# Mutating a minibinder against EssB/YukC

The target is the type VII secretion protein EssB/YukC from Bacillus.

Target sequence: MQTDPQYFLFWIHIGQGNSKEALDIARVLGDDRYIFTALVAYRNEIQNDDSLSAEEKQKQLDPIIKEMAKYEEKETTETSTNDSSD

Starting minibinder: SEKAKKLIEEWKEKAEELKELIEKGELPEAEKVLVELQKIVMKLVIKEKIDPSKAAGILRSIAKYIYEYIAKASQ

Co-folded model of the target and the binder:
């Protein structure tokens, strides 16, 4: 049951461009789908942040990309071999 | 990209369902549909490798529907 007010607050933060705060909520909830969702949004915010130099962007993006790769590895492993699904 | 087109179409159908459920106040069912929308976004990002900007836009559309619900519920 996903009626906890924190789930609504998560989406409010996503819509307002506060993806770091959304990520914090997702980690408290312990839900990998919400964590990945927040990481996608947060990566995009950092990539588009004109106040950051390329070096600063890369330093902030590296841990985000590493964490996202965990989920990419899980999905790829589950579907990359003998899996009959698309 | 044909798989991505099918996933985006599926996403659109689920998004309409989410909107209808929210408008009816059927929140437990709306949450189930929201989980499916997130799964579709994960597939788009991980398997179909869509542009990060497009993925973020899809997530903001979901947030817009939920924000509209919160605003309506506070009337």
């Amino acid at each position: 049951m996903q009626t906890d007010p924190q789930y609504f607050l998560f989406w409010i933060h996503i819509g307002q461009g506060n993806s770091k705060e959304a990520l914090d909520i997702a980690r408290v909830l312990g839900d990998d789908r919400y964590i990945f969702t927040a990481l996608v949004a947060y990566r995009n915010e950092i990539q588009n942040d004109d106040s950051l130099s390329a070096e600063e962007k890369q330093k902030q993006l590296d841990p985000i990309i590493k964490e996202m790769a965990k989920y990419e590895e899980k999905e790829t492993t589950e579907t990359s071999t003998n899996d009959s699904s698309d | 990209s044909e798989k991505a087109k099918k996933l985006i179409e599926e996403w659109k159908e689920k998004a309409e369902e989410l909107k209808e459920l929210i408008e009816k106040g059927e929140l437990p069912e709306a949450e189930k549909v929201l989980v499916e929308l997130q799964k579709i976004v994960m597939k788009l990002v991980i398997k179909e490798k869509i542009d990060p900007s497009k993925a973020a836009g899809i997530l903001r559309s979901i947030a817009k529907y939920i924000y509209e619900y919160i605003a309506k519920a506070s009337q």

Every structure and binding effect described here is computed rather than measured.

## Round 1: glutamate 31 to asparagine, leucine 59 to histidine

The predicted effect of this pair is unfavorable for binding. The binder's Glu31 hydrogen-bonds to the backbone of target Gln2, which Asn31 hardly reaches. Leu59 rests on target Thr37 and Val40, whereas His59 lies against Phe8 and Trp11 in a shifted pose. Either loss could be responsible. The starting design remains the parent sequence, the best so far and the basis for further mutations.

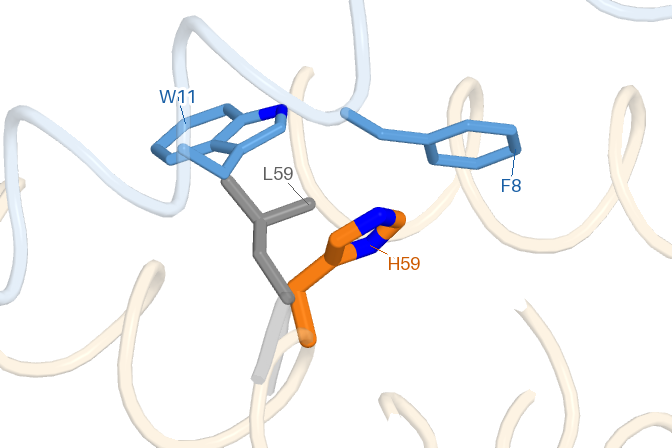
Leucine 59 to histidine, with the old binder overlaid on the new pose: old side chain gray, new one orange, target Phe8 and Trp11 blue. Here and below, any dashes link polar atoms that lie close in one sampled model; only those that persist from model to model count as bonds in the text.

## Round 2: lysine 47 to arginine, tyrosine 69 to phenylalanine

The binder with these mutations is predicted to be comparable to the parent sequence, so neither is kept. Where Lys47 leans on target Thr79, Arg47 hydrogen-bonds to it and forms a salt bridge with target Glu75. Phe69, however, loses the contact Tyr69 makes with target Phe8. The changes may cancel, or both may matter little.

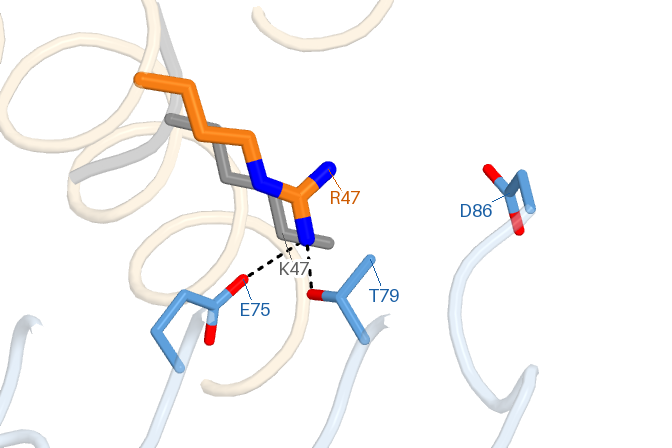
Lysine 47 to arginine, with target Glu75, Thr79 and Asp86.

## Round 3: leucine 34 to lysine

From what the model says, this mutation likely diminishes binding, and it is dropped. Leu34 packs against target Trp11, while Lys34 only grazes the target's Trp11 and Tyr34. A flexible, charged side chain probably covers this aromatic surface less well than a branched hydrocarbon does.

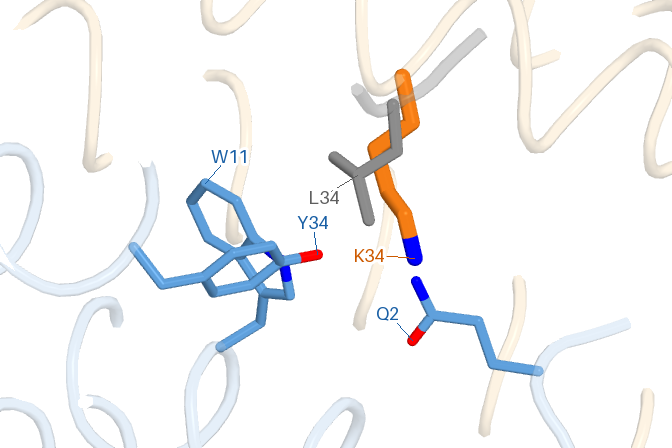
Leucine 34 to lysine, with target Gln2, Trp11 and Tyr34.

## Round 4: glutamate 31 to leucine, methionine 42 to tryptophan, isoleucine 46 to arginine

For binding to the target, this trio is predicted to be highly detrimental. In the parent sequence, Glu31 contacts target Gln2, Met42 lies on target Arg33 and Phe36, and Ile46 meets target Phe36, Glu72 and Glu75. The mutant cannot be placed reliably and is discarded. Added bulk and charge may disrupt packing around Phe36, but no single mutation can be blamed.

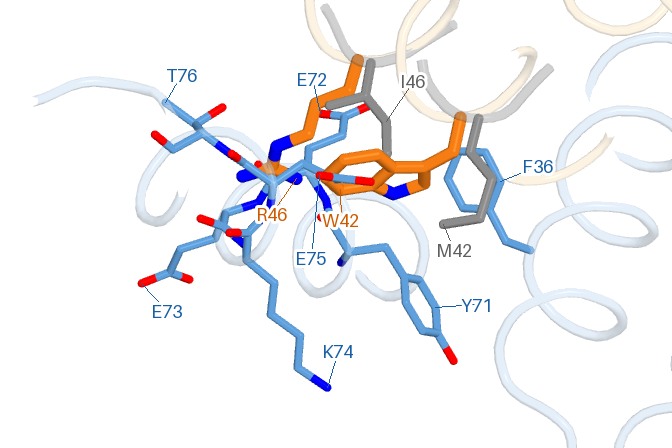
Isoleucine 46 to arginine and methionine 42 to tryptophan, overlaid on the earlier pose near target Phe36, Glu72 and Glu75.

## Round 5: lysine 47 to glutamine

The model reports essentially unaltered binding for this mutation, and the parent sequence stays. Lys47 rests against target Thr79, while Gln47 merely brushes target Glu75 and Thr79. Giving up both charge and contact costs little, which suggests that this position contributes little.

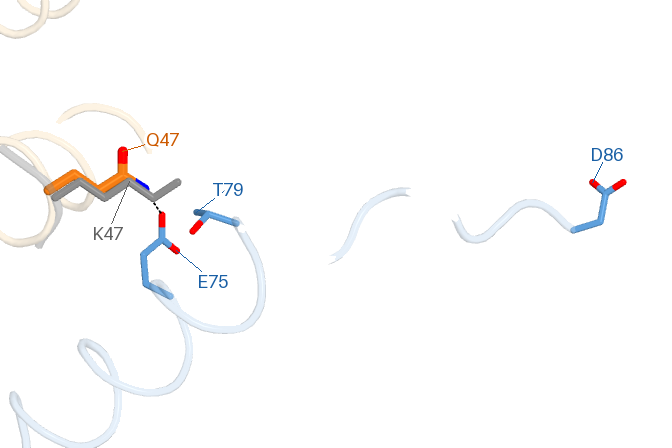
Lysine 47 to glutamine, with target Glu75, Thr79 and Asp86.

## Round 6: glutamine 38 to aspartate

The computed effect of aspartate here is neutral for binding. Gln38 sits against the target's Trp11 and Tyr34 and hydrogen-bonds to its Thr37. The shorter Asp38 instead hydrogen-bonds to target Tyr34, with the binder in a different pose. The tie therefore says little about whether aspartate suits the original arrangement, and Gln38 stays.

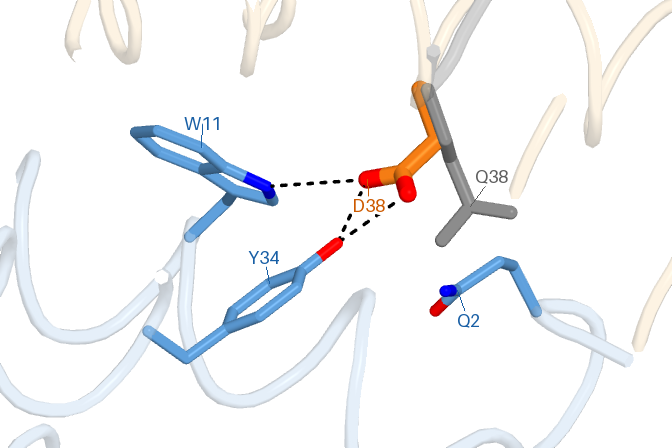
Glutamine 38 to aspartate, with the old binder overlaid on the new pose near target Gln2, Trp11 and Tyr34.

## Round 7: isoleucine 70 to leucine

The binder with Leu70 is modelled as a hit comparable to the parent sequence, which is retained. Both side chains contact target Phe8 and Ile12. They match in size and hydrophobic character, and this patch seems indifferent to where they branch.

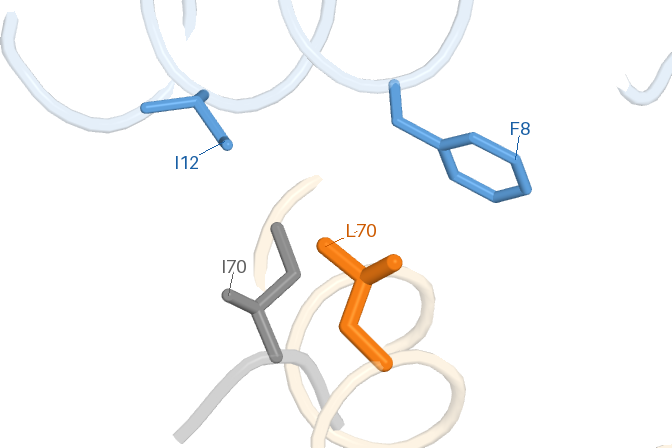
Isoleucine 70 to leucine, with target Phe8 and Ile12.

## Round 8: isoleucine 46 to lysine, proline 52 to aspartate

According to the model, these mutations likely diminish binding, and both are dropped. Ile46 normally covers target Phe36, Glu72 and Glu75, and Pro52 touches target Arg43. Although the new charges look complementary to the target's, no dependable pose emerges. Nonpolar packing may be worth more here than charge pairing, though the two mutations are not tested separately.

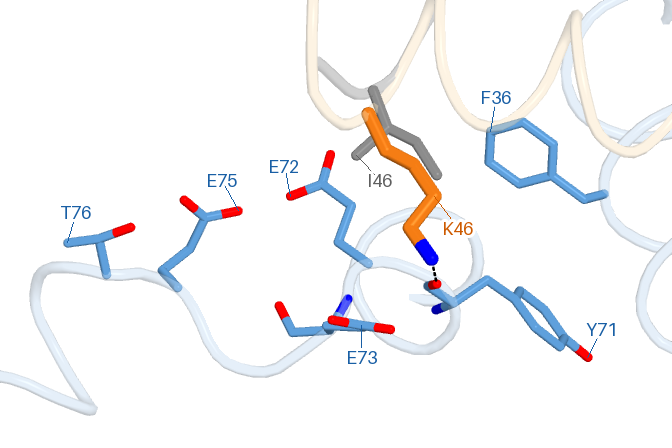
Isoleucine 46 to lysine, with target residues including Phe36, Glu72 and Glu75.

## Round 9: isoleucine 62 to phenylalanine

For binding, this mutation is expected to be severely detrimental. Ile62 sits against target Trp11, and with Phe62 the model finds no convincing placement for the binder. Both residues are hydrophobic, so shape is the likely problem: a larger, rigid ring may not fit beside the tryptophan. Ile62 stays.

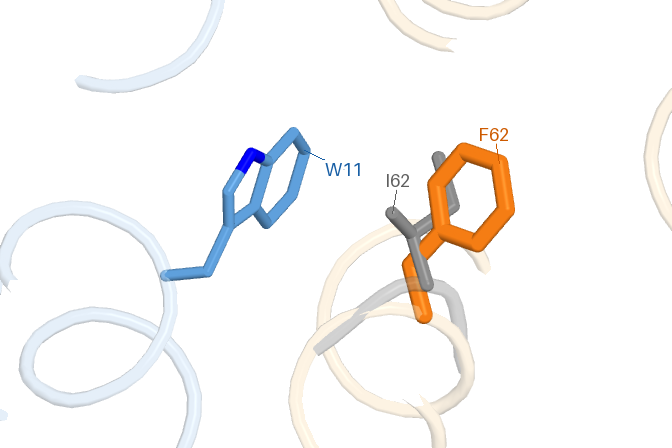
Isoleucine 62 to phenylalanine, with target Trp11.

## Round 10: alanine 71 to valine

The model reports improved binding for this mutation, and Val71 enters the parent sequence. Neither alanine nor valine at this site in the binder's third helix makes a lasting contact with the target, so the contacts do not explain the gain.

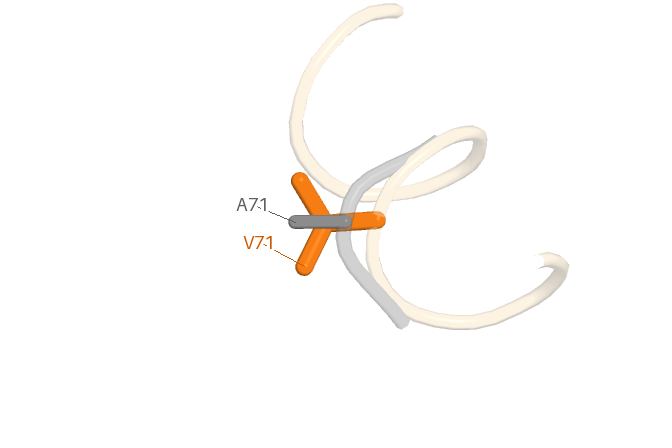
Alanine 71 to valine, with no target residue near enough to draw.

## Round 11: glutamine 38 to methionine, serine 53 to aspartate, alanine 63 to glycine

The predicted effect of this set is favorable for binding, and all three mutations carry forward. In the current parent sequence, Gln38 contacts the target's Trp11, Arg33 and Tyr34. Met38 keeps these and adds Thr37, as might suit a flexible, nonpolar chain in partly aromatic surroundings. Asp53 hydrogen-bonds to target Asn44, replacing a backbone hydrogen bond made by Ser53.

Ala63 rests on target Trp11 and Ile14, whereas Gly63 only skims the surface, perhaps letting the helix settle differently. The pose shifts, bringing binder Leu34 onto target Phe8 and taking binder Tyr69 and Ile70 off it. The credit belongs to the set as a whole.

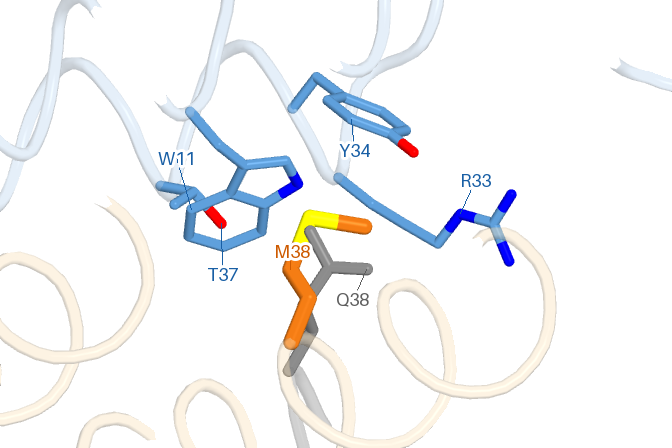
Glutamine 38 to methionine, with target Trp11, Arg33, Tyr34 and Thr37.

## Round 12: isoleucine 46 to tryptophan, alanine 56 to tyrosine, glycine 63 to tyrosine

The binder with these mutations is predicted to be a far weaker hit than the parent sequence and is discarded. Beforehand, Ile46 meets target Phe36, Glu72 and Glu75, Ala56 touches target Asn44, and Gly63 lies near target Trp11, Ile12 and Gly15. The mutant has no trustworthy pose. One or more of the large rings plausibly holds the two proteins apart.

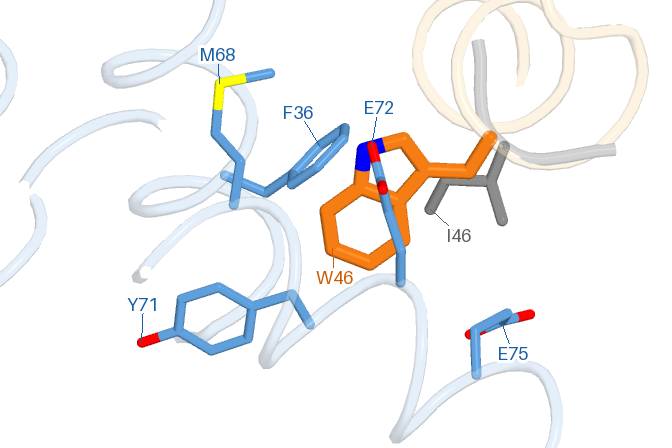
Isoleucine 46 to tryptophan, overlaid on the earlier pose near target Phe36, Glu72 and Glu75.

## Round 13: lysine 47 to arginine

From what the model says, this mutation likely has no effect on binding, so Lys47 stays. Lysine lies against target Glu75 here, and arginine turns that contact into a salt bridge. Such pairs often yield little, because both charges give up favorable interactions with water.

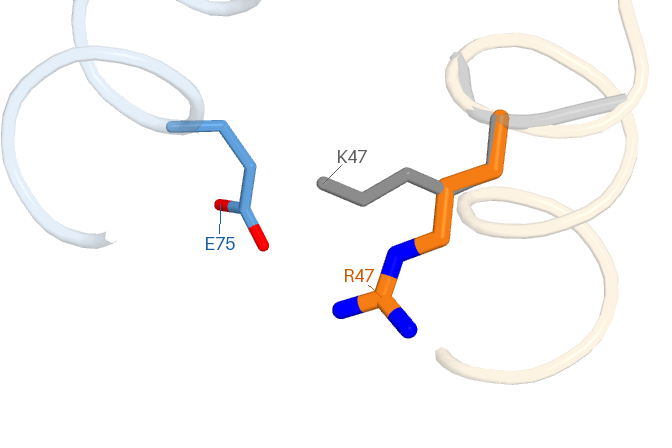
Lysine 47 to arginine, with target Glu75.

## Round 14: isoleucine 22 to leucine

For binding to the target, this swap is computed to be neutral and is not adopted. Ile22, in the binder's first helix, has no persistent target contact, and Leu22 only just reaches target Phe8, probably too lightly to matter.

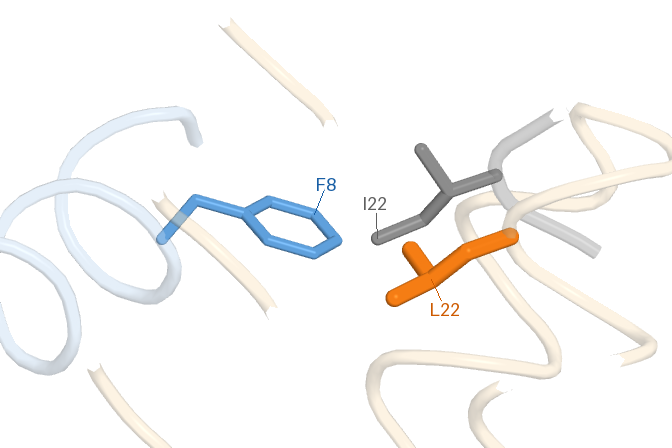
Isoleucine 22 to leucine, with target Phe8.

## Round 15: glutamate 31 to histidine, leucine 59 to isoleucine, isoleucine 66 to valine

The model gives about the same binding for this trio, leaving the parent sequence unchanged. Glu31 touches target Tyr7, while His31 spans Thr3, Tyr7 and Phe8. Ile59 keeps leucine's contacts with target Thr37 and Val40 but trades Trp11 for Ile14. Val66, shorter than isoleucine, holds target Trp11 and loses Phe8. Gains and losses may balance.

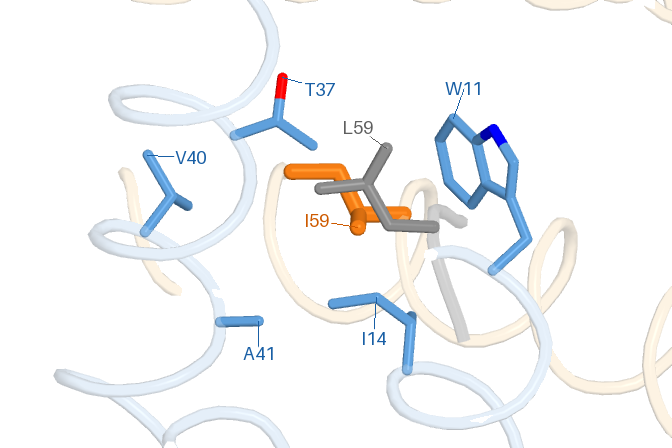
Leucine 59 to isoleucine, with target Trp11, Ile14, Thr37, Val40 and Ala41.

## Round 16: glutamate 31 to histidine, arginine 60 to lysine

The predicted effect of this pair is favorable for binding, and both join the parent sequence. His31 again extends glutamate's contact with target Tyr7 to Thr3 and Phe8, placing a ring among aromatic neighbors. Arg60 touches target Gly15 and hydrogen-bonds to Asn44, whereas Lys60 lies on target Ile14 and forms a salt bridge with Glu45. Lysine thus uses both its hydrocarbon stem and its charged tip. Either mutation could drive the gain, since neither is tested alone.

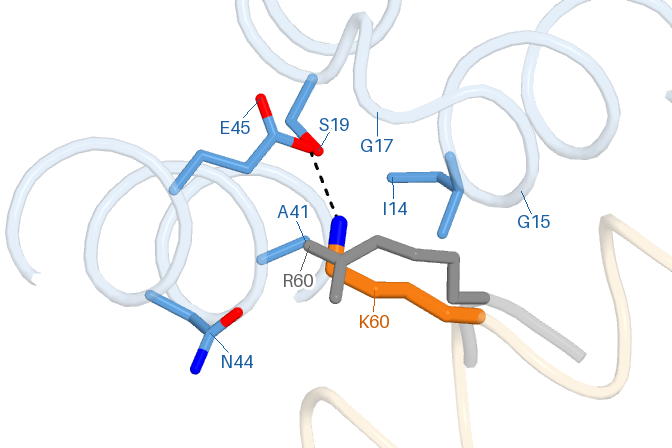
Arginine 60 to lysine, with target residues including Ile14, Gly15, Asn44 and Glu45.

## Round 17: leucine 34 to tyrosine

The binder with this mutation is predicted to be a much weaker hit than the parent sequence, so Leu34 stays. Leucine sits on target Phe8 and Trp11. Tyrosine keeps both, reaches the target's Tyr7 and Tyr34, and hydrogen-bonds to the Tyr7 backbone, while binder His31 loses target Phe8. The contacts do not readily explain so large a drop, though the ring may crowd its neighbors.

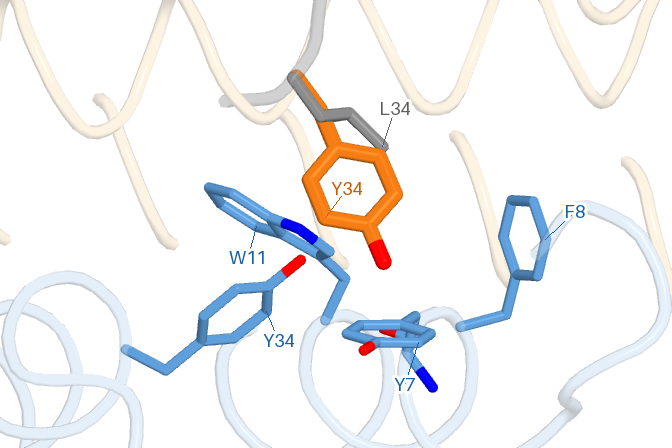
Binder leucine 34 to tyrosine, with target Tyr7, Phe8, Trp11 and Tyr34.

## The final design

The best design comes from round 16 and is predicted to bind far better than the start, with a confidently modelled interface. It carries His31, Met38, Asp53, Lys60, Gly63 and Val71.

Final sequence: SEKAKKLIEEWKEKAEELKELIEKGELPEAHKVLVELMKIVMKLVIKEKIDPDKAAGILKSIGKYIYEYIVKASQ

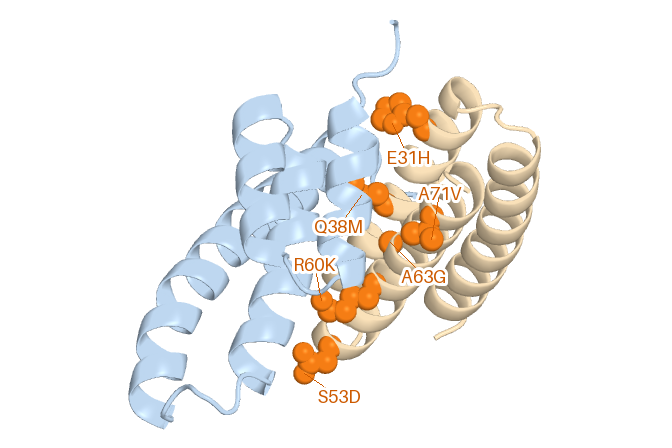
The final complex, with the target pale blue, the binder pale orange and side chains that differ from the start as orange spheres.

## What this target wants from a binder

The predictions favor a closely fitting, largely aliphatic face on the binder's second and third helices. Binder Leu34, Met38, Leu59, Ile62 and Ile66 surround target Trp11, while binder Met42, Val45 and Ile46 cover target Phe36. The clearest evidence is for medium-sized, branched hydrophobic residues at 34 and 62, where each single mutation tried lowers predicted binding.

Around this core, the favored design has histidine at 31 against target Tyr7 and Phe8, aspartate at 53 bonding to target Asn44, lysine at 60 paired with target Glu45, and small residues at 56 and 63. These preferences come from combined mutations and are less certain. Valine at 71 is favored without any steady contact, and position 47 accepts lysine, arginine or glutamine about equally.

The predictions argue against lysine or tyrosine at 34 and phenylalanine at 62. They also disfavor every combination tried that puts a positive charge or a large ring at 46. An added contact or salt bridge alone is no assurance of better predicted binding.